# Mutating a minibinder against a DUF2240 family protein

The target is a DUF2240 family protein from Methanocella, possibly a single domain of it. Its site consists of several helices and a loop, with nonpolar side chains bordered by charged ones.

Target sequence: MSDLELAVARAFQLRGKSRLNRTEFTFALAYELKWFTPEESKDVLDAALKQGLLKEEGGKLAPTFNVKGVVVPADFKPGMAILEKKSLFDRTLDLLASAGIDRATALEMIGKKQKEYGGLVTPEVAALIIAKEKKLNIEPYVDEAYRQVLEKKY

Starting binder: MKMTKKEKKKKKKKQKKFFQIVLHNIKNQFRELIKEAGKVSKKERKAMRAKLKKVIKKLIKLFD

The two are predicted to dock like this:
């Protein structure tokens, strides 16, 4: 479950309602949960609508998934990276872009890195290896990568 | 910039976590490779193990 899904679920759980208007939703994020500024909370709302996690009917927002059964960890602290339905892979591409490596070049490097590891690493792990070799800060991505790898229980 | 002892410990823990991530990824992908291979000769099985060994050595070197 993505961090955006968790944030949406918590907002509805907090208010105890299946429907919220826009003001109620942004107020929950900004003033009750205190995770975001009011402006950031609007951006979170727009991202949730764009990604299909919320739908709006008659001025009311409703989640498109079951929020009642979602367990949100007590130490959950979302960042603004949740605004986009970007996979871990897409965000690692953004990290490489911050170092001056455009997406086309990064994809080529990722493919080569996968071959170096015998095809035994996924694209997002290959991207993190490249970032580590370039001495970029990968620490913000480690906890999410850990969860994704372990969620595929073998 | 100066790092506290607590900050150094957190950074070292995350380096170990990243090593575990890559190792688990390699093991999972190798398991899938074996499944897809099905029946393989003794020679092919040996080559697959040699490939895994080389990849693990490369991972270890990344953390040198």
């Amino acid at each position: 479950m993505s961090d955006l899904e968790l944030a949406v679920a918590r907002a509805f759980q907090l208010r105890g309602k299946s429907r919220l208007n826009r003001t109620e939703f942004t107020f929950a994020l900004a003033y009750e949960l205190k995770w975001f500024t009011p402006e950031e909370s609007k951006d979170v709302l727009d991202a949730a609508l764009k990604q299909g996690l919320l739908k709006e009917e008659g001025g009311k927002l409703a989640p498109t998934f079951n929020v009642k059964g979602v367990v949100v960890p007590a130490d959950f602290k979302p960042g603004m990276a949740i605004l986009e339905k970007k996979s871990l892979f897409d965000r690692t591409l953004d990290l490489l872009a911050s170092a001056g490596i455009d997406r086309a070049t990064a994809l080529e490097m990722i493919g080569k890195k996968q071959k170096e590891y015998g095809g035994l690493v996924t694209p997002e792990v290959a991207a993190l290896i490249i970032a580590k070799e370039k001495k970029l800060n990968i620490e913000p991505y480690v906890d999410e990568a850990y969860r994704q790898v372990l969620e595929k229980k073998y | 910039m100066k790092m506290t002892k607590k900050e150094k410990k957190k950074k070292k823990k995350k380096q170990k976590k990243f090593f575990q991530i890559v190792l688990h990824n390699i093991k999972n992908q190798f398991r899938e490779l074996i499944k897809e291979a099905g029946k393989v000769s003794k020679k092919e099985r040996k080559a697959m193990r040699a490939k895994l060994k080389k990849v693990i050595k490369k991972l270890i070197k990344l953390f040198d």

All structures and effects on binding here are computed by a model, and none is measured.

The binder has 64 residues, so every residue numbered above 100 belongs to the target. At the start, the binder's first helix lays F18, I21 and V22 against nonpolar target side chains, while its second helix reaches Y117, I129 and their neighbors.

## F18L, I21K and K58F

What do F18L, I21K and K58F do to the starting design? The predicted effect is strongly negative. Originally, F18 rests against L128, I129, K132 and I138, I21 meets V142, A145 and Y146, and K58 forms a salt bridge with E116. The candidate cannot be placed reliably. Losing the ring, putting charge on a nonpolar patch and removing the bridge could each contribute.

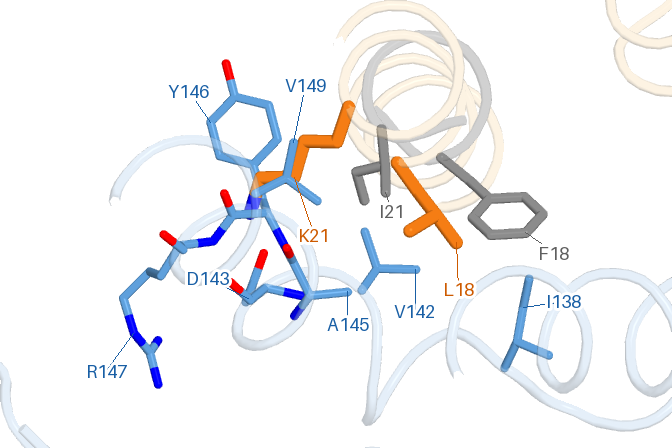
F18L and I21K are laid onto the earlier pose near I138, V142 and Y146, with old side chains gray, new ones orange and target residues blue. Only one of the repeated predictions is pictured each time, with dashes for its possible hydrogen bonds; the text counts only contacts that most of the models share.

## N25Q

How does N25Q, a longer amide in the first helix, fare? It is computed to be favorable. Glutamine keeps the hydrogen bonds to the backbone and side chain of T122, still touches V125, and adds V121 and V149. The extra methylene probably improves packing while preserving the polar fit. N25Q is carried forward in the best design so far.

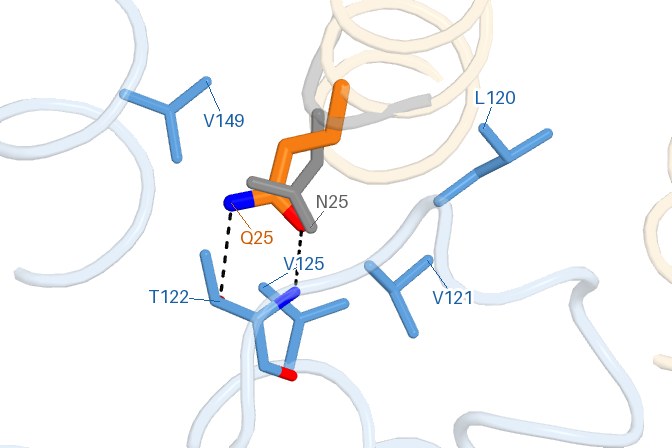
N25Q is shown with V121, T122, V125 and V149.

## K17Y, Q25N and L59F

What if K17Y and L59F accompany the reversal Q25N? The combination is computed to be very unfavorable. N25 gives up V121 and V149, Y17 stays on V142 and Y146 without lysine's salt bridge to D143, and F59 leans on Y117. The reversal likely explains some of the loss, but the roles of the new rings are unresolved.

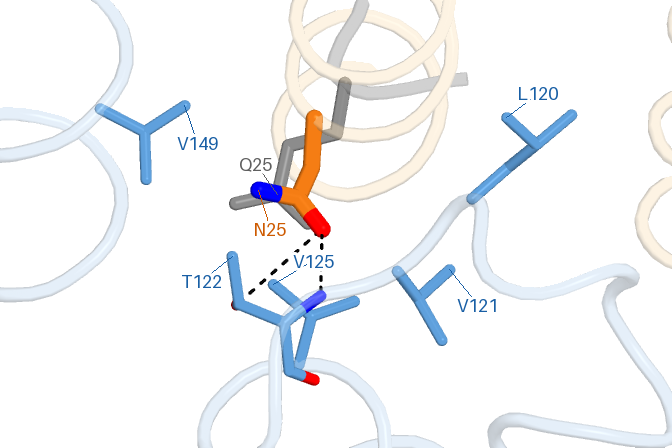
Q25N appears beside V121, T122 and V149.

## V22A, Q25E and L33Q

What comes of V22A, Q25E and L33Q together? Their predicted effect is negative. The small A22 only grazes V125, and E25 keeps its hydrogen bonds to T122 but loses V121 and V149. Q33 stays on L120 and adds a hydrogen bond to the G118 backbone. Thinner packing or the new charge may outweigh that gain.

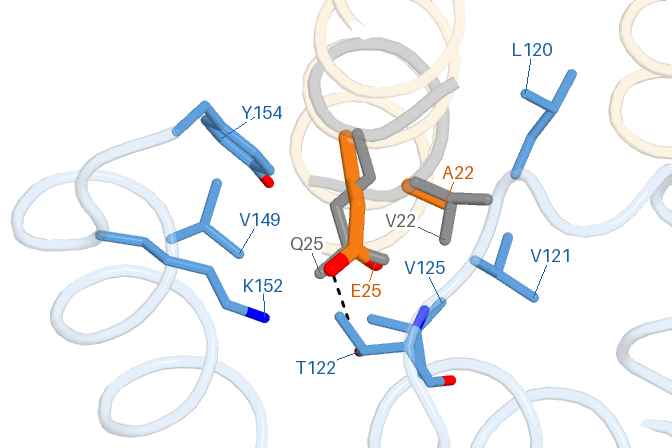
Q25E and V22A are drawn with T122, V125 and V149.

## Q25E

And what does Q25E do alone? The predicted effect is strongly negative. This time glutamate retains all of glutamine's contacts, so these explain neither the loss nor why it exceeds the previous candidate's. A plausible cost is stripping water from a charged group among V121, V125 and V149.

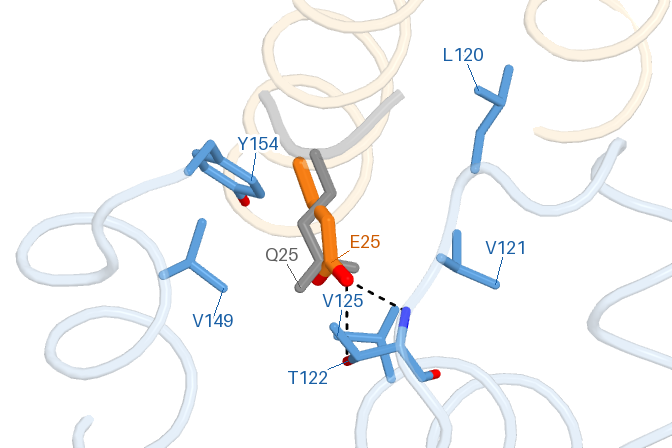
Q25E is shown among V121, T122, V125 and V149.

## K17I, N28Q and Q29L

How does the first helix take K17I, N28Q and Q29L? The predicted effect is positive. I17 keeps V142 while giving up Y146 and the D143 salt bridge. Q28 reaches Y154, and L29 adds V121 and Y154 to the existing L120 contact. Broader nonpolar packing may be responsible, though no mutation is isolated. All three join N25Q in the best design so far.

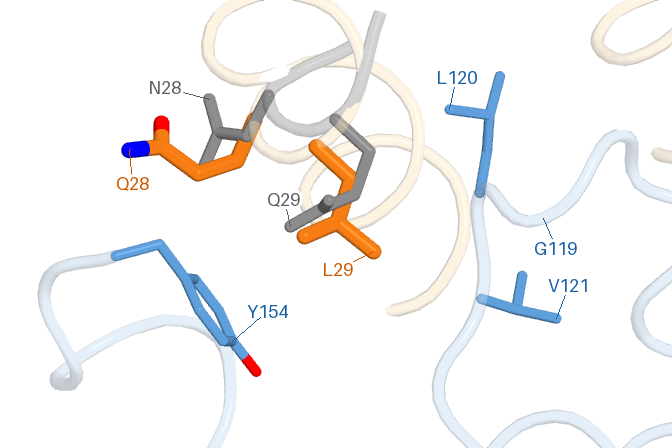
Q29L and N28Q appear with L120, V121 and Y154.

## E32K

Does the charge reversal E32K matter? It is computed to be neutral. E32 has no lasting target contact, whereas K32 lies against Y154. That added touch at the edge of the site seems worth little, and the mutation is not kept.

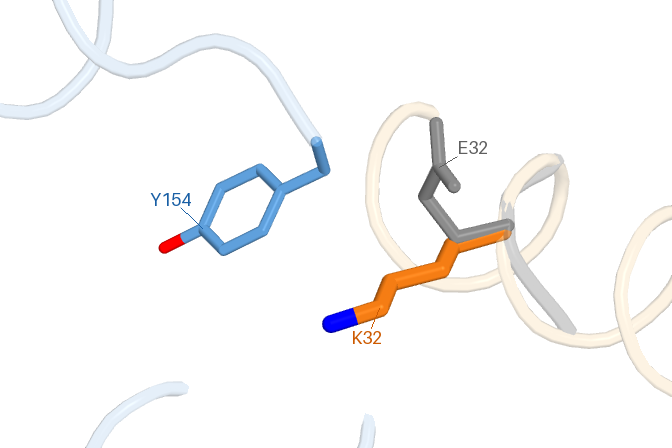
E32K is drawn beside Y154.

## Q25N, Q28N and L29K

What follows from Q25N, Q28N and L29K? The set is computed to be unfavorable. N25 holds on to T122 but loses V149 and a hydrogen bond that Q25 now makes to Y154. N28 also leaves Y154, and K29 retains only L120. Shorter amides and a charge in place of leucine apparently cover this end of the site less well.

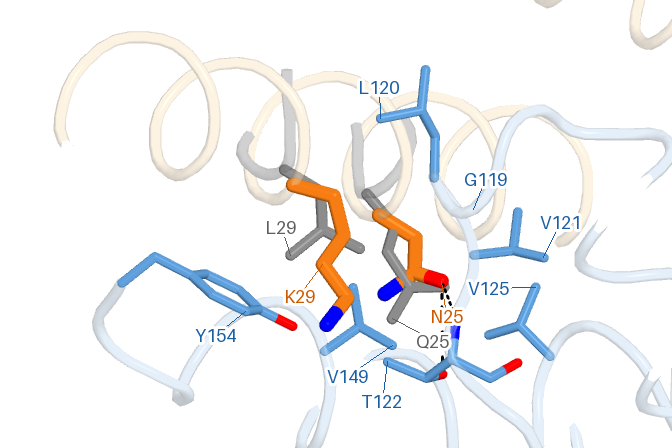
Q25N and L29K are shown with L120, T122, V149 and Y154.

## Q20L, I21A and M48L

Where do Q20L, I21A and M48L lead? The predicted effect is negligible, and none is adopted. A21 keeps Y146 but loses A145 and V149, L20 gains Y146, and position 48 remains off the interface. The new packing from L20 may compensate for the smaller side chain next to it.

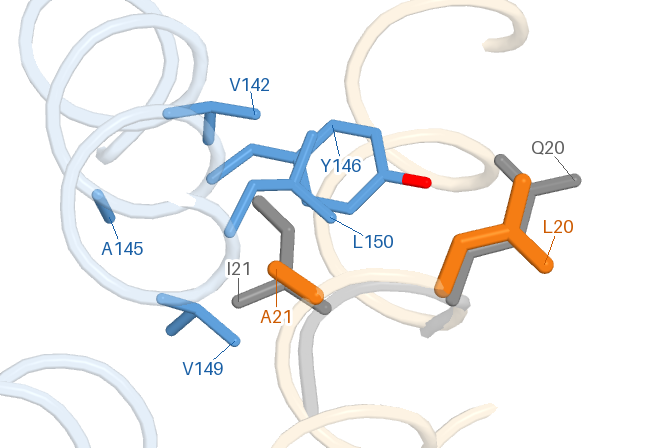
I21A and Q20L appear near A145, Y146 and V149.

## K11Y, I21N and I26L

How do K11Y, I21N and I26L perform? They are computed to be highly unfavorable. Beforehand, K11 touches E139, I21 covers A145, Y146 and V149, and I26 meets L120. No dependable arrangement emerges for the candidate, so its contacts are unknown. A polar amide facing the nonpolar patch at position 21 is one possible cause.

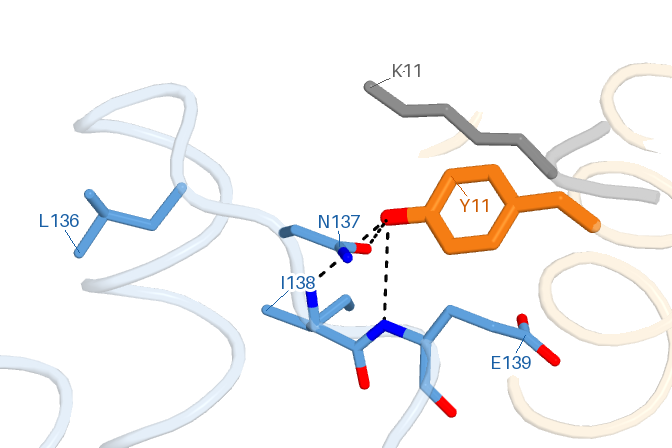
K11Y is drawn with I138 and E139.

## K35R, V55A and D64Q

What changes with K35R, V55A and D64Q? The computed effect is about neutral, so the best design so far stands. Positions 35 and 64 make no persistent target contact before or after. In the second helix, A55 still meets Y117 and also touches L120, suggesting that valine's bulk is dispensable.

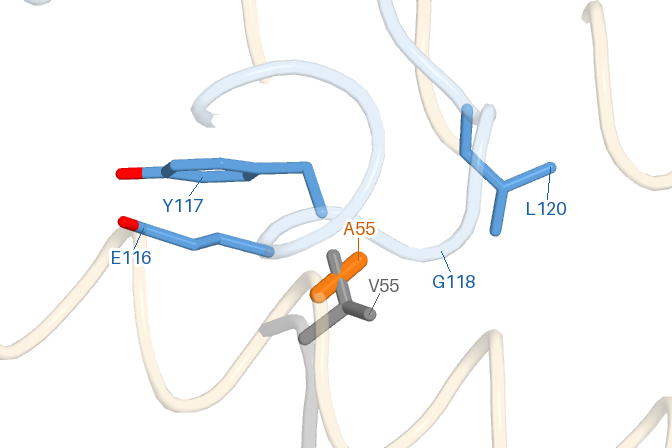
V55A is shown near Y117 and L120.

## I21V

What happens when I21V trims away one carbon? Predicted binding is essentially unchanged, and isoleucine stays. Valine covers the same A145, Y146 and V149, so a slightly smaller branched, nonpolar side chain appears to serve equally well.

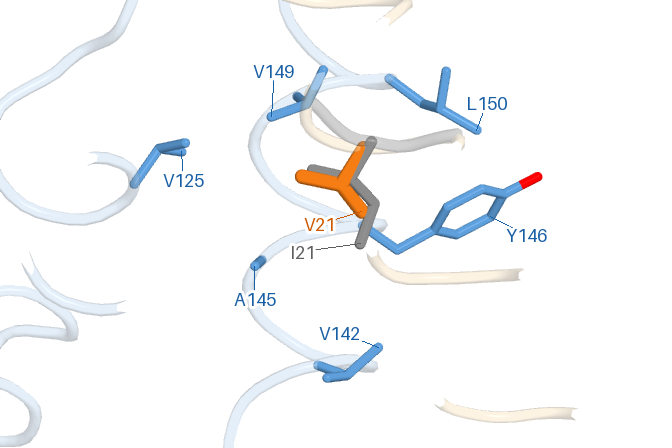
I21V appears with A145, Y146 and V149.

## L62A

What does L62A do near the end of the second helix? Its predicted effect is large and negative. Leucine lies across I129, K132 and E133, whereas alanine offers only a hydrogen bond from its backbone to K132. Binder Q15 also loses its hydrogen bond to K132. Leucine's nonpolar bulk probably anchors this end of the helix.

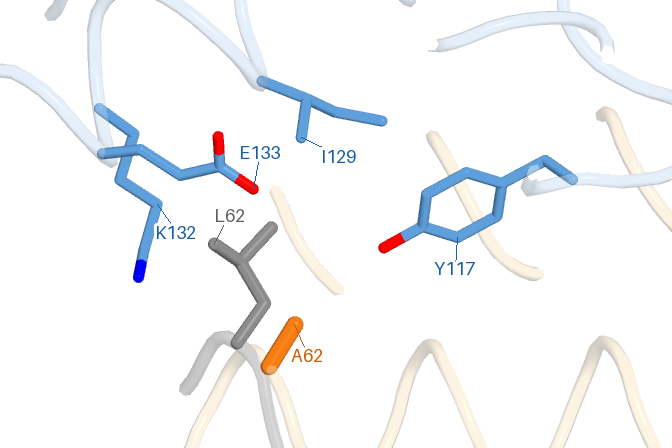
L62A is drawn with I129, K132 and E133.

## I17E, I21F and E32Q

How does the interface respond to I17E, I21F and E32Q? This candidate is computed to be strongly unfavorable. E17 trades the V142 contact for a place near the likewise negative D143. F21 keeps isoleucine's partners and adds V125, while Q32 stays clear of the target. Charge repulsion is a likely contributor, though crowding by the ring cannot be excluded.

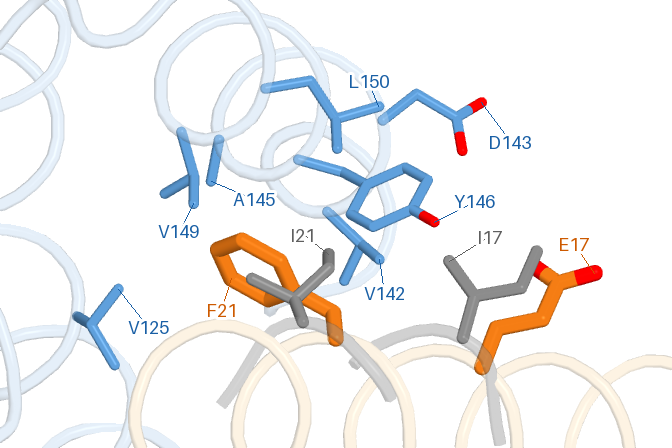
I21F and I17E are shown with V125, V142, D143 and Y146.

## H24L

Does H24L shift the balance? Its predicted effect is close to nil, and it is left out. Histidine touches V149 and L150, while leucine reaches only V149. Binder Q28 gains hydrogen bonds to Y154 and the V149 backbone, perhaps offsetting the lost contact.

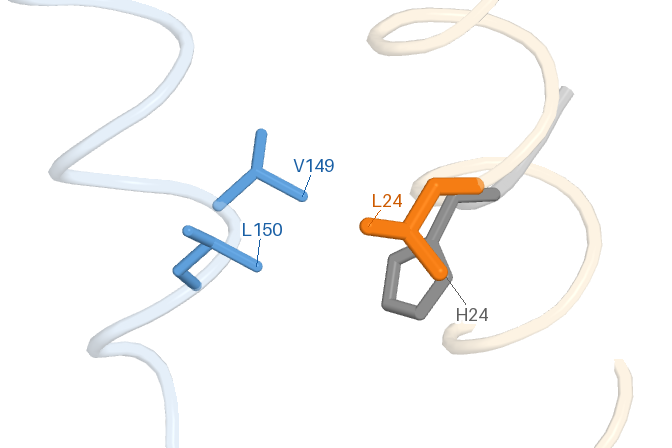
H24L appears beside V149 and L150.

## K58W

What is the result of K58W in the second helix? It is computed to be unfavorable. Lysine lies along E116 and Y117, but tryptophan keeps only Y117. A flexible, positive side chain may suit the acidic E116 better than a rigid ring does.

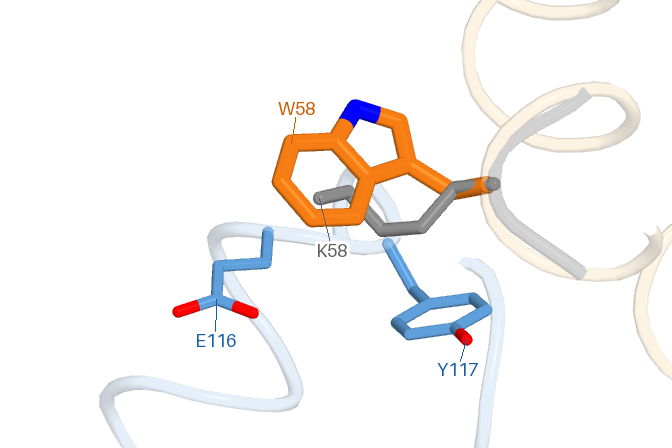
K58W is drawn with E116 and Y117.

## L29Q, K58M and L62T

What about L29Q, K58M and L62T? Together they have a negative predicted effect. Q29 keeps L120 but loses V121 and Y154, and the short, polar T62 merely brushes leucine's former partners. M58 preserves the E116 and Y117 contacts without the charge. Reduced packing at position 62 fits the L62A result, though any of the three may contribute.

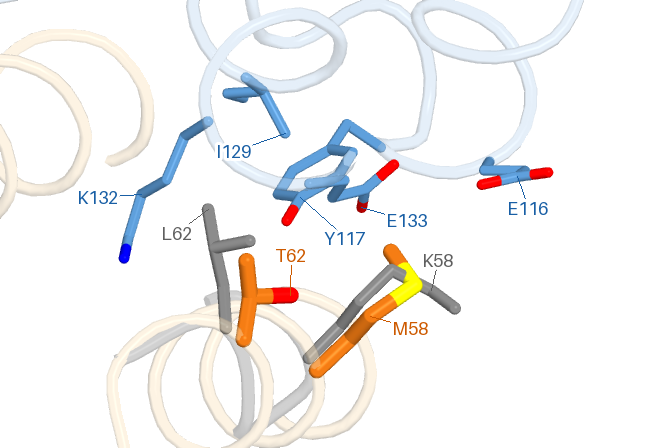
L62T and K58M are shown with E116, Y117, I129 and K132.

## F18Y, K51E and F63W

How do F18Y, K51E and F63W turn out? The predicted effect is sharply negative. In the best design so far, F18 nestles among L128, I129, K132 and I138, K51 touches G118, and F63 meets K132. The candidate's placement is too uncertain to give contacts. Burying a hydroxyl at position 18 could be costly, but the other mutations may also matter.

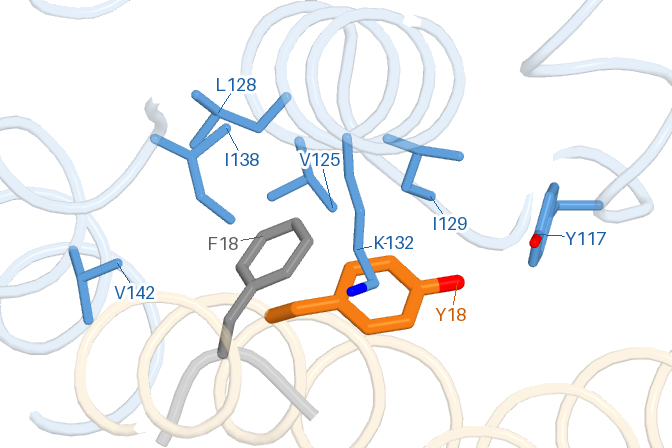
F18Y is laid onto the earlier pose near L128, I129, K132 and I138.

## The resulting design

The best design overall carries K17I, N25Q, N28Q and Q29L. Together these are computed to be favorable relative to the start, and the interface is predicted with confidence.

Final binder: MKMTKKEKKKKKKKQKIFFQIVLHQIKQLFRELIKEAGKVSKKERKAMRAKLKKVIKKLIKLFD

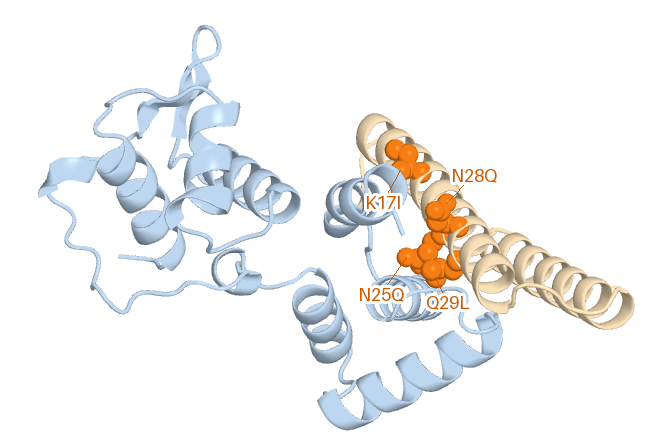
The whole final complex has the target in pale blue, the binder in pale orange and the side chains that differ from the start as orange spheres.

## What this target wants from a binder

The predictions favor a largely nonpolar helical face surrounding a neutral hydrogen-bonding residue. At binder position 25, glutamine does better than asparagine or glutamate, bonding to T122 while reaching V121 and V149. At position 62, leucine against I129, K132 and E133 is strongly preferred to alanine, and at position 58, lysine beside E116 is preferred to tryptophan. Position 21 accepts isoleucine or valine against A145, Y146 and V149.

With less certainty, because the mutations come in groups, the predictions favor F18 among L128, I129 and I138, I17 on V142, and Q28 and L29 toward Y154. They argue against an acid at position 25 or near D143, polar residues at positions 21 and 29, and small side chains at position 62. An extra contact at the rim, such as K32 on Y154, need not improve predicted binding.